User: The target is an EIIA protein of the phosphoenolpyruvate-dependent sugar phosphotransferase system from Lactobacillaceae, possibly a single domain, and the binder is a nanobody.

Target: MTTIDYKNMIQKDCIFLNLKVADRHELFEQVGEKLKRIGYVKDTYVDALNEREAEFPTGLMTKYLPISLPHVDSVNVNRAFIAVVKNDKPIHMLQMGSNEDMQCEYFFFLGITDSSHQVILLQKFMQLLRDKSFVDRLICINNVDDMFEFMQEKFN

Starting nanobody: QVQLVESGGGLVQAGGSLRLSCAASGSDSPLNSMGWYRQAPGKQREVVATSNIRGITDYADSVKGRFTISRDNDKNTVDLQMNNLKPEDTADYYCRAAKLGEGFQPLRYWGQGTQVTVSS

Modelled complex:
Amino acid sequence: MTTIDYKNMIQKDCIFLNLKVADRHELFEQVGEKLKRIGYVKDTYVDALNEREAEFPTGLMTKYLPISLPHVDSVNVNRAFIAVVKNDKPIHMLQMGSNEDMQCEYFFFLGITDSSHQVILLQKFMQLLRDKSFVDRLICINNVDDMFEFMQEKFN
Amino acid sequence: QVQLVESGGGLVQAGGSLRLSCAASGSDSPLNSMGWYRQAPGKQREVVATSNIRGITDYADSVKGRFTISRDNDKNTVDLQMNNLKPEDTADYYCRAAKLGEGFQPLRYWGQGTQVTVSS
């Protein structure tokens, strides 16, 4: 049984609800710089994000909300995290597996320090996104404190 | 068992053109990504261009407008047309392919590389 410490992965300083980027490269640059500045990721992180996403897109086009789950190999990460990111407008991303086009304004950047956690995190997000009540509450939250408490509640 | 075979490298004068080609064999499922990386002496390997199975491309800033990647999904080939070559494009160029295996694990494959030398 895998024990992911969600309490420590979800932190207020990893919640960015007011981004204004035009595309994926700007998104990765701005979020990566914020995460580097607070010590969560290494200098290699942004380049690794761009490489990984180009090869294996992380978009999930679900019934209620499209999201993306950018993540990289653990060598690029100092501390585990789930960063919650909301852009002011949808930007172009690609769907996991199919590589079909999608538009997305919610992003959950996954800081993985133990490679065995990757599948479990992806499965958790797919489970949550199938729950309409989760999505309805998520999209109504517009401040860091409320988002922090909501995420802590839903990930336990 | 995926094998990648590159061709088309060589010596070219600055301002010239080369076309690299890569053929993939041995895959029992579609390749999610095919592309080109390069490594200059003493430097880290860097991405040059990628193409996904739908033909969506991504380029390094240093080659935009000069290089064009194209992919043939039926033949499992990826080509790199390199125009207006500069001495800083001198490197070993590597074909790379990637697909997701069981359990969403990445599987990545590399060719042996082909040398490109751009002389002034």

Where is the site?

Advisor: It spans helical stretches around target Arg24, Glu51 to Glu55 and Ser115 to Met126, loop residues including Phe56 and Asp73, and the strands and turn from Leu94 to Asp101. Numbering is sequential along each chain, with no antibody scheme. All structures and outcomes here are computed, and no experiment confirms them.

User: Round one makes the binder swaps Ser33Ala in CDR1 and Ile53Lys and Asp58Glu in CDR2. What do the old residues touch?

Advisor: That is unknown, because the starting nanobody has no reliable placement. The variant ranks worse, so the start remains the working design. Neither settles on the target, leaving no contacts to explain the difference.

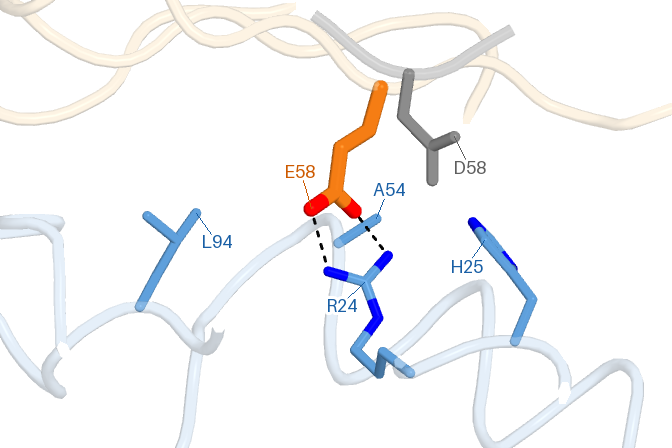
Asp58Glu near target Arg24, His25, Ala54 and Leu94, with the old side chain gray, the new one orange and the target blue. Throughout, dashed lines are the polar contacts of just the one model drawn; the discussion ignores those that don't recur across predictions.

User: What about Asn32Asp in CDR1, Asp58Glu again and Phe104Trp in CDR3?

Advisor: From the same unplaced start, this ranks far better and becomes the working design. Asp32 lies against target Phe56, while Glu58 forms a salt bridge with target Arg24 and rests on Ala54. Trp104 hydrogen-bonds through its backbone to target Gln118 and covers Val119 and Leu122. A longer acid and a broader ring plausibly reach these partners more easily, though no swap is isolated.

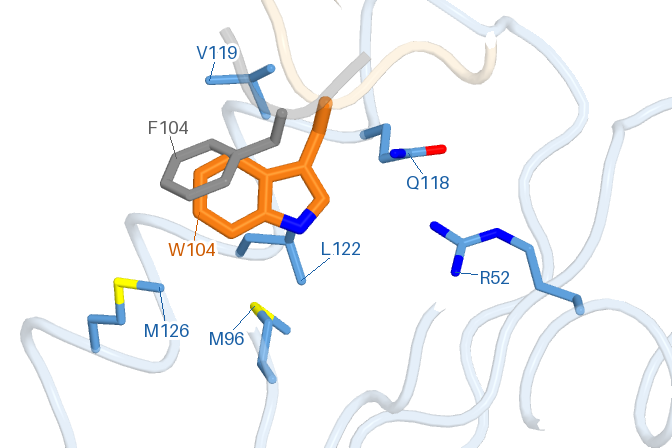
Phe104Trp among target Arg52, Met96, Gln118, Val119, Leu122 and Met126.

User: Next come Arg96Thr and Trp104Ile in CDR3. Arg96 pairs with target Glu51 and Glu55, and Trp104 sits on Val119 and Leu122.

Advisor: The variant scores far below the working design and has no dependable pose. Threonine lacks the charge to pair with the glutamates, and isoleucine offers less surface than tryptophan, so either loss could be responsible.

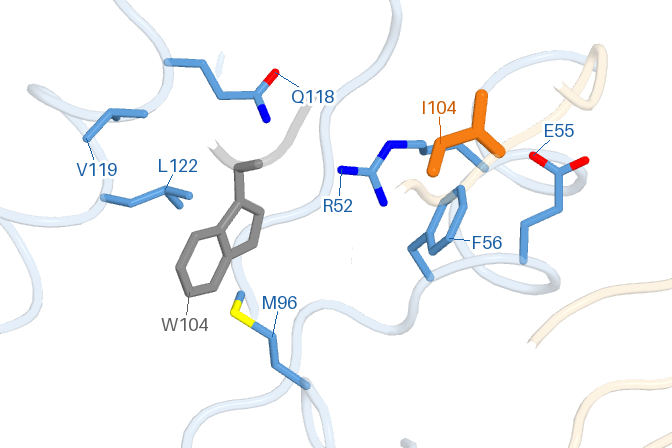
Trp104Ile, overlaid on the earlier pose, near target Met96, Gln118, Val119 and Leu122.

User: Ser33Ala and Ile53Lys now return on the working design. Ser33 rests on target Glu55, and Ile53 grazes Asn99.

Advisor: This ranks better, and both swaps carry forward. Ala33 still meets Glu55, while Lys53 lies along target Asn99 and hydrogen-bonds to the Gly97 backbone, which isoleucine's side chain cannot do. Binder Trp104 gains a backbone bond to target Arg52, and binder Arg108 moves clear of that like charge, though binder Asn52 loses its bond to Asn99. Given round one, the benefit seems to depend on an interface already being in place.

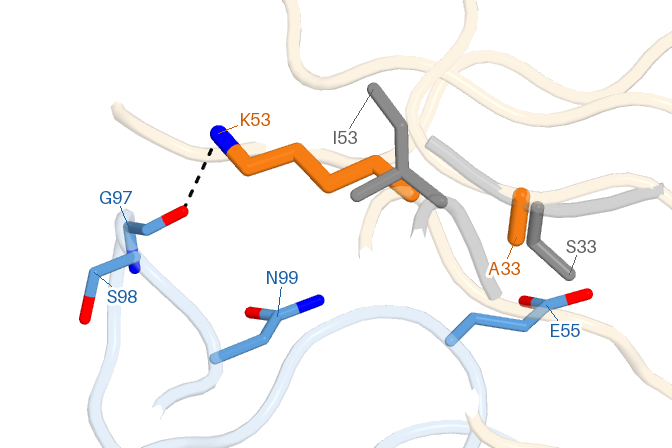
Ile53Lys and Ser33Ala beside target Glu55, Gly97, Ser98 and Asn99.

User: How do Ala33Tyr, Thr50Ser and Ala98Leu fare? The old residues contact target Glu55, Ala54 and Phe56, respectively.

Advisor: They are predicted to be strongly deleterious, and the placement becomes uncertain. Tyrosine and leucine may crowd spaces that fit alanine, while serine gives up a methyl group near Ala54.

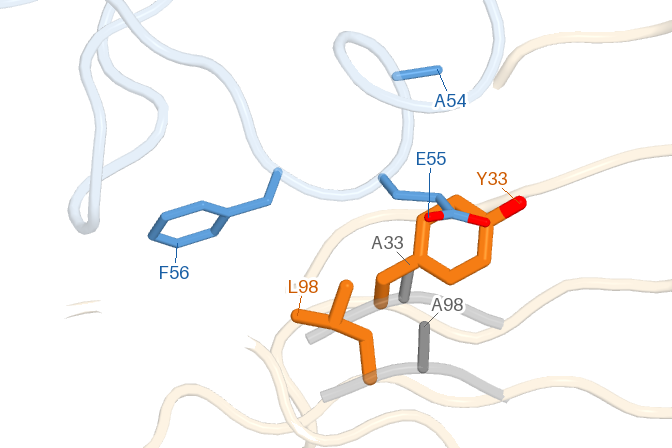
Ala98Leu and Ala33Tyr by target Ala54, Glu55 and Phe56.

User: Round six has Lys53Asp and Trp104Phe. Lys53 bonds to the target Gly97 backbone, and Trp104 spans Val119, Leu122 and Met126.

Advisor: Predicted affinity is much lower. Asp53 only brushes Asn99, and Phe104 keeps the backbone bond to Gln118 but loses the one to Arg52 and the hydrophobic contacts. Aspartate cannot donate a hydrogen bond as lysine does, and the smaller ring probably falls short of the helix. New bonds from binder Asn52 and Arg54 do not compensate.

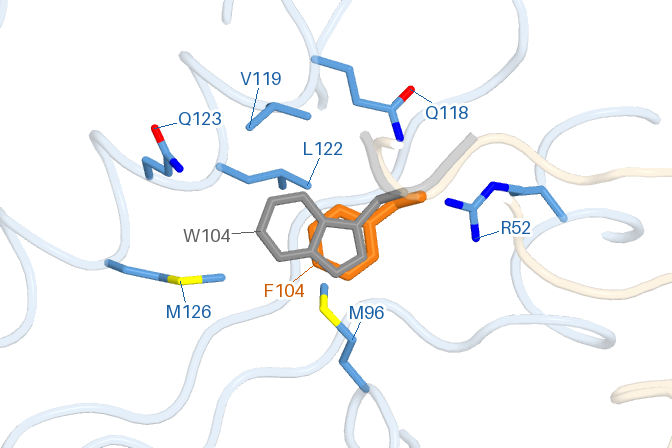
Trp104Phe near target Arg52, Gln118, Val119, Leu122 and Met126.

User: And Lys53Arg with Gly103Pro? Lys53 has that Gly97 bond, and Gly103 in CDR3 skims target Gln118 and Val119.

Advisor: The pair ranks far worse, with no trustworthy pose. Proline may distort the backbone next to binder Trp104, or arginine's bulkier tip may fit poorly despite keeping the charge.

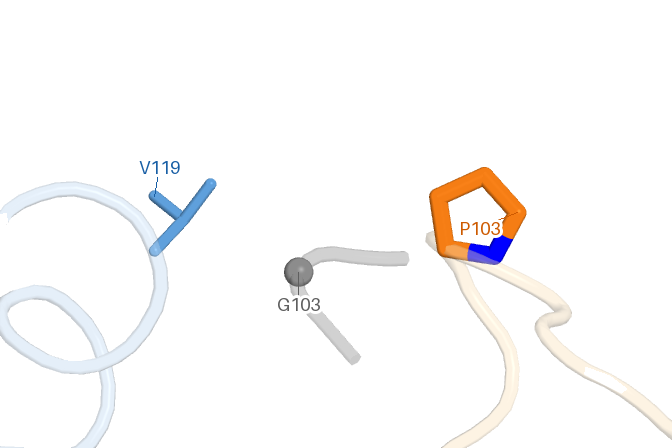
Gly103Pro, overlaid on the earlier pose, beside target Val119.

User: Take Gly103His and Arg108Lys. The glycine makes little contact, while Arg108 in CDR3 forms salt bridges with target Glu55 and Asp73.

Advisor: These are expected to reduce affinity. His103 gains contact with target Val119, but Lys108 pairs only with Asp73. Arginine's broad guanidinium group is probably better at spanning separate acids, although losing glycine's flexibility could also matter.

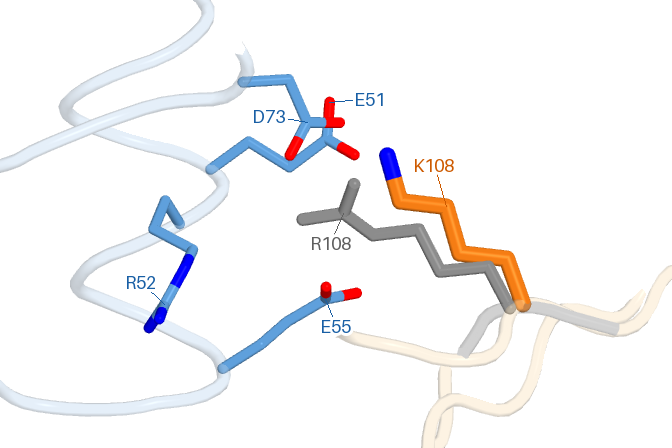
Arg108Lys among target Glu51, Arg52, Glu55 and Asp73.

User: What of Lys99Thr, Glu102Pro and Gln105Ile in CDR3? Lys99 brushes target Phe56, Glu102 has no lasting partner, and Gln105 hydrogen-bonds to the Ser115 backbone.

Advisor: The set is predicted to be neutral and is not kept. Thr99 and Pro102 remain peripheral, and Ile105 leans on target Ser115. That packing may offset the lost hydrogen bond.

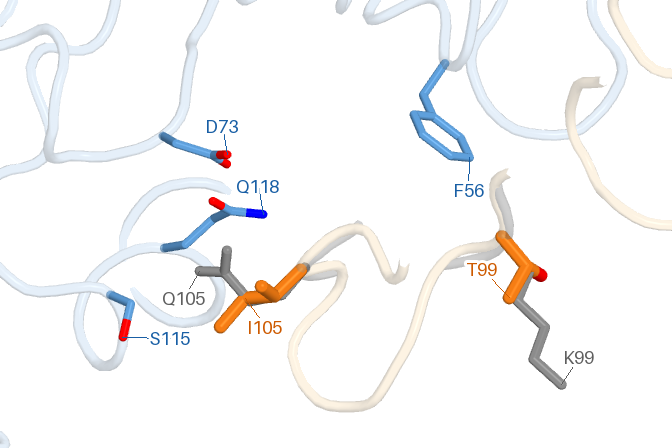
Gln105Ile and Lys99Thr near target Phe56, Asp73, Ser115 and Gln118.

User: Round ten brings Pro30Thr, Lys99Glu and Gln105Leu. Pro30 in CDR1 has no stable contact, while Lys99 and Gln105 still meet target Phe56 and Ser115.

Advisor: This scores below the working design. Thr30 stays free, Glu99 grazes Phe56, and Leu105 scarcely reaches target Ser115 and Gln118, so little replaces the hydrogen bond. Binder Lys53 slips off Asn99, Trp104 loses its bond to target Arg52, and Arg108 approaches that like charge. Adding an acid near an acidic patch may also hurt.

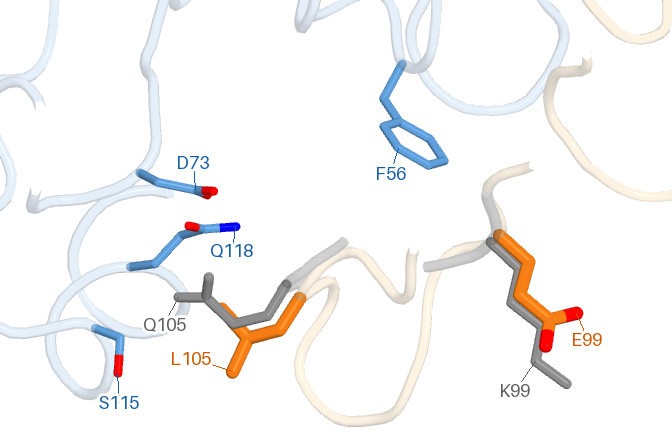
Gln105Leu and Lys99Glu near target Phe56, Asp73, Ser115 and Gln118.

User: Now Thr50Asp, Ile56Val and Glu58Asn in CDR2. Thr50 sits on target Ala54, Ile56 on Leu94, and Glu58 pairs with Arg24.

Advisor: Together they are expected to reduce affinity sharply, and no clear pose remains. Asparagine cannot form the salt bridge, valine has less reach toward Leu94, and aspartate puts a charge against a methyl group. Any of these could contribute.

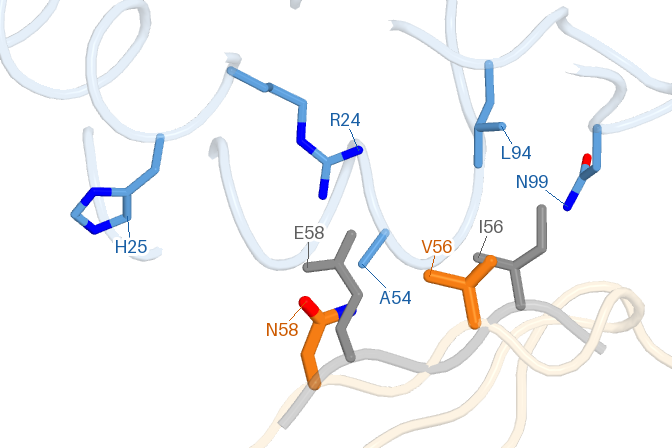
Glu58Asn and Ile56Val near target Arg24, His25, Ala54, Leu94 and Asn99.

User: What happens with Asp32Gly and Arg54Tyr? Asp32 contacts target Phe56. Binder Arg54 runs along target Asn99 and Glu100, bonding to the Asn99 backbone and pairing with Asp101.

Advisor: The variant ranks far worse and cannot be placed reliably. Tyrosine lacks the positive charge that suits this acidic strand, and glycine leaves no side chain against Phe56, so both are plausible causes.

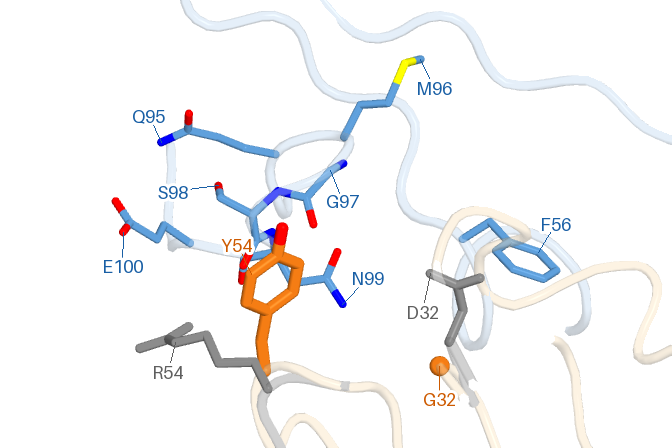
Arg54Tyr and Asp32Gly, overlaid on the earlier pose, by target Phe56 and Gln95 to Glu100.

User: Then Arg54Gly, Glu58Tyr and Arg96Asn? The old residues form salt bridges with target Asp101, with Arg24, and with Glu51 and Glu55, respectively.

Advisor: Predicted affinity is lower. Gly54 hardly meets target Asn99, Asn96 has no steady partner, and Tyr58 lies on target Asn50 and Glu51. Binder Lys53 and Arg108 lose their links to Gly97 and Asp73. The nanobody appears to shift, and fresh contacts from its Val47, Thr50 and Asn52 may cushion the loss of charge pairing.

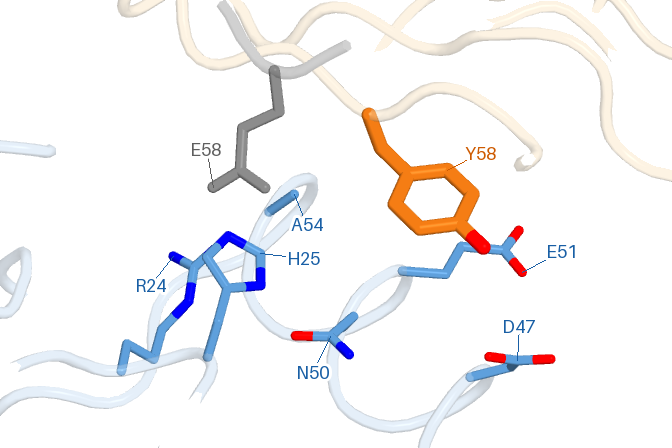
Glu58Tyr among target Arg24, His25, Asp47, Asn50, Glu51 and Ala54.

User: Consider Glu58Thr and Pro106Gly. Glu58 meets target Arg24 and Ala54, and Pro106 in CDR3 rests against Phe56.

Advisor: This scores far below the working design. Thr58 finds no lasting contact, and Gly106 only skims Phe56. Binder Trp104 picks up target Met96, but Lys53 leaves Asn99 and Arg108 nears target Arg52. Threonine is probably too short as well as uncharged, and glycine gives up proline's ring and rigidity.

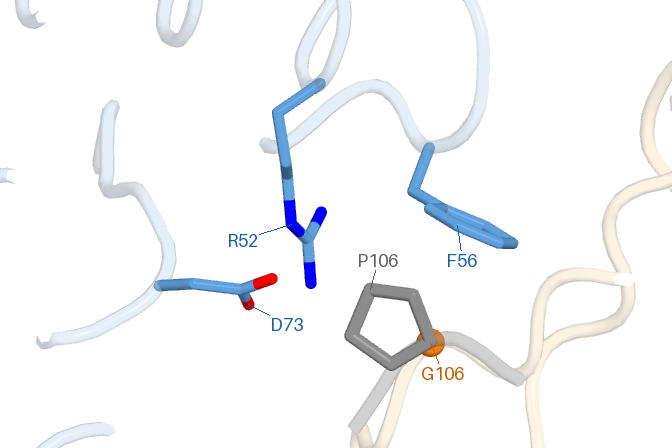
Pro106Gly near target Arg52, Phe56 and Asp73.

User: Round fifteen combines Pro30Thr, Thr57Pro and Lys99Thr. Neither Pro30 nor Thr57 in CDR2 has a steady partner, and Lys99 brushes target Phe56.

Advisor: The combination ranks better and becomes the working design. The contacts do not explain why: the new residues stay peripheral, and binder Trp104 even loses its links to target Arg52 and Val119. Proline might stiffen CDR2 usefully, but that swap is not tested alone.

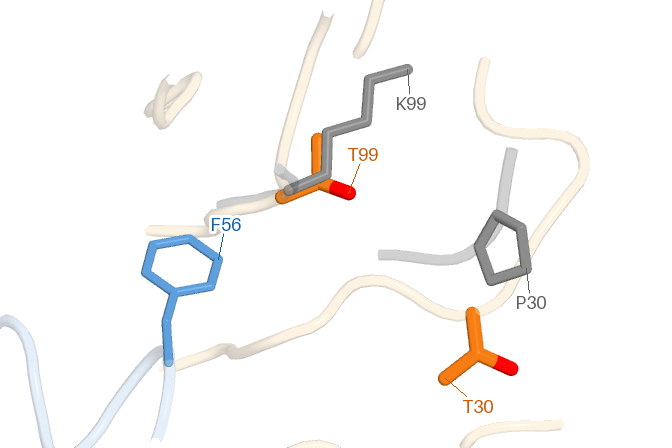
Lys99Thr and Pro30Thr, shown with target Phe56.

User: How about Asn52Tyr in CDR2 and Leu100Asn in CDR3? In this working design, Asn52 hydrogen-bonds to target Asn99, and Leu100 lies on Phe56.

Advisor: They are predicted to be highly deleterious, leaving the pose unresolved. Tyrosine may be too large for the asparagine's place, and a polar amide likely suits the Phe56 ring less well than leucine does.

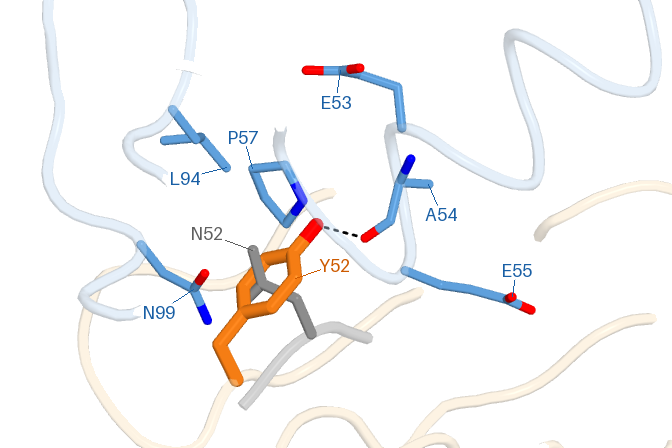
Asn52Tyr near target Glu53, Ala54, Glu55, Pro57, Leu94 and Asn99.

User: And Glu58Leu with Trp104Ser? Glu58 contacts target Arg24 and Ala54, while Trp104 bonds to Gln118 and covers Leu122 and Met126.

Advisor: Predicted affinity is far lower. Leu58 keeps Ala54 without the salt bridge, and Ser104 retains only the backbone bond to Gln118. Binder Thr50 and Asn52 also stop packing on the target. The surviving contacts apparently cannot replace the charge and the large ring.

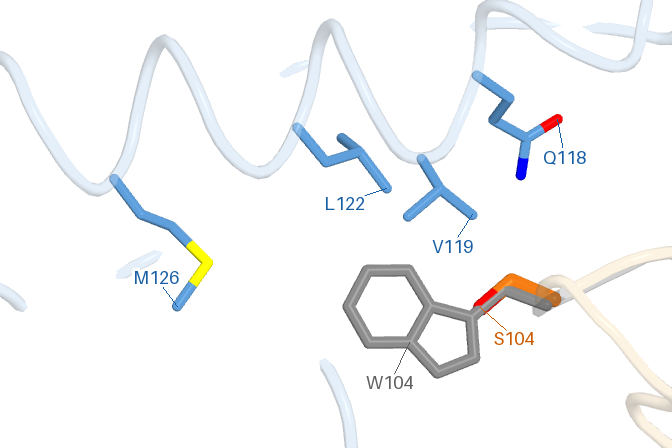
Trp104Ser beside target Gln118, Val119, Leu122 and Met126.

User: Which design ranks highest overall?

Advisor: The one from round fifteen, carrying Pro30Thr, Asn32Asp, Ser33Ala, Ile53Lys, Thr57Pro, Asp58Glu, Lys99Thr and Phe104Trp. It ranks far better than the start, and its interface is confidently predicted.

Final nanobody: QVQLVESGGGLVQAGGSLRLSCAASGSDSTLDAMGWYRQAPGKQREVVATSNKRGIPEYADSVKGRFTISRDNDKNTVDLQMNNLKPEDTADYYCRAATLGEGWQPLRYWGQGTQVTVSS

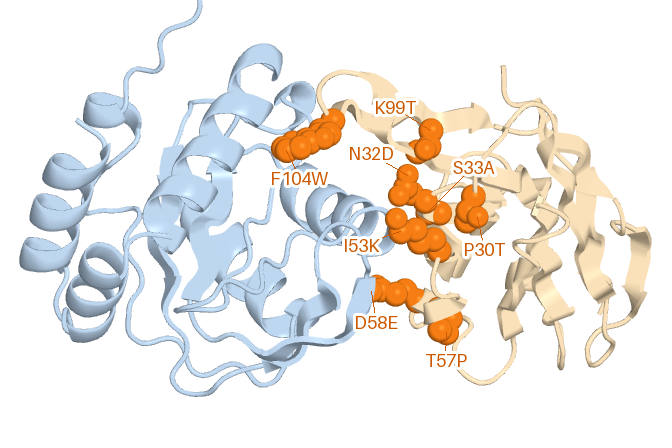
The whole final complex, with the target pale blue, the binder pale orange and side chains that differ from the start as orange spheres.

User: What does this target want from a binder?

Advisor: Because the swaps come in groups, each position's role is an inference. The predictions favor matched charges: binder Glu58 for target Arg24, Arg54 for Asp101, Arg96 for Glu55, and Arg108 for Glu55 and Asp73. Binder Lys53 and Asn52 supply hydrogen bonds to target Gly97 and Asn99.

They also favor a large aromatic, binder Trp104, on target Leu122 and Met126, with binder Asp32, Ala98, Leu100 and Pro106 around target Phe56. Compact Ala33 and Thr50 fit against target Glu55 and Ala54, and Ile56 covers Leu94. Binder positions 99, 102 and 105 appear to tolerate some change.

The predictions argue against shrinking Trp104, removing the paired charges, adding bulk at binder positions 33, 52 or 98, and stripping the nonpolar contacts from target Phe56.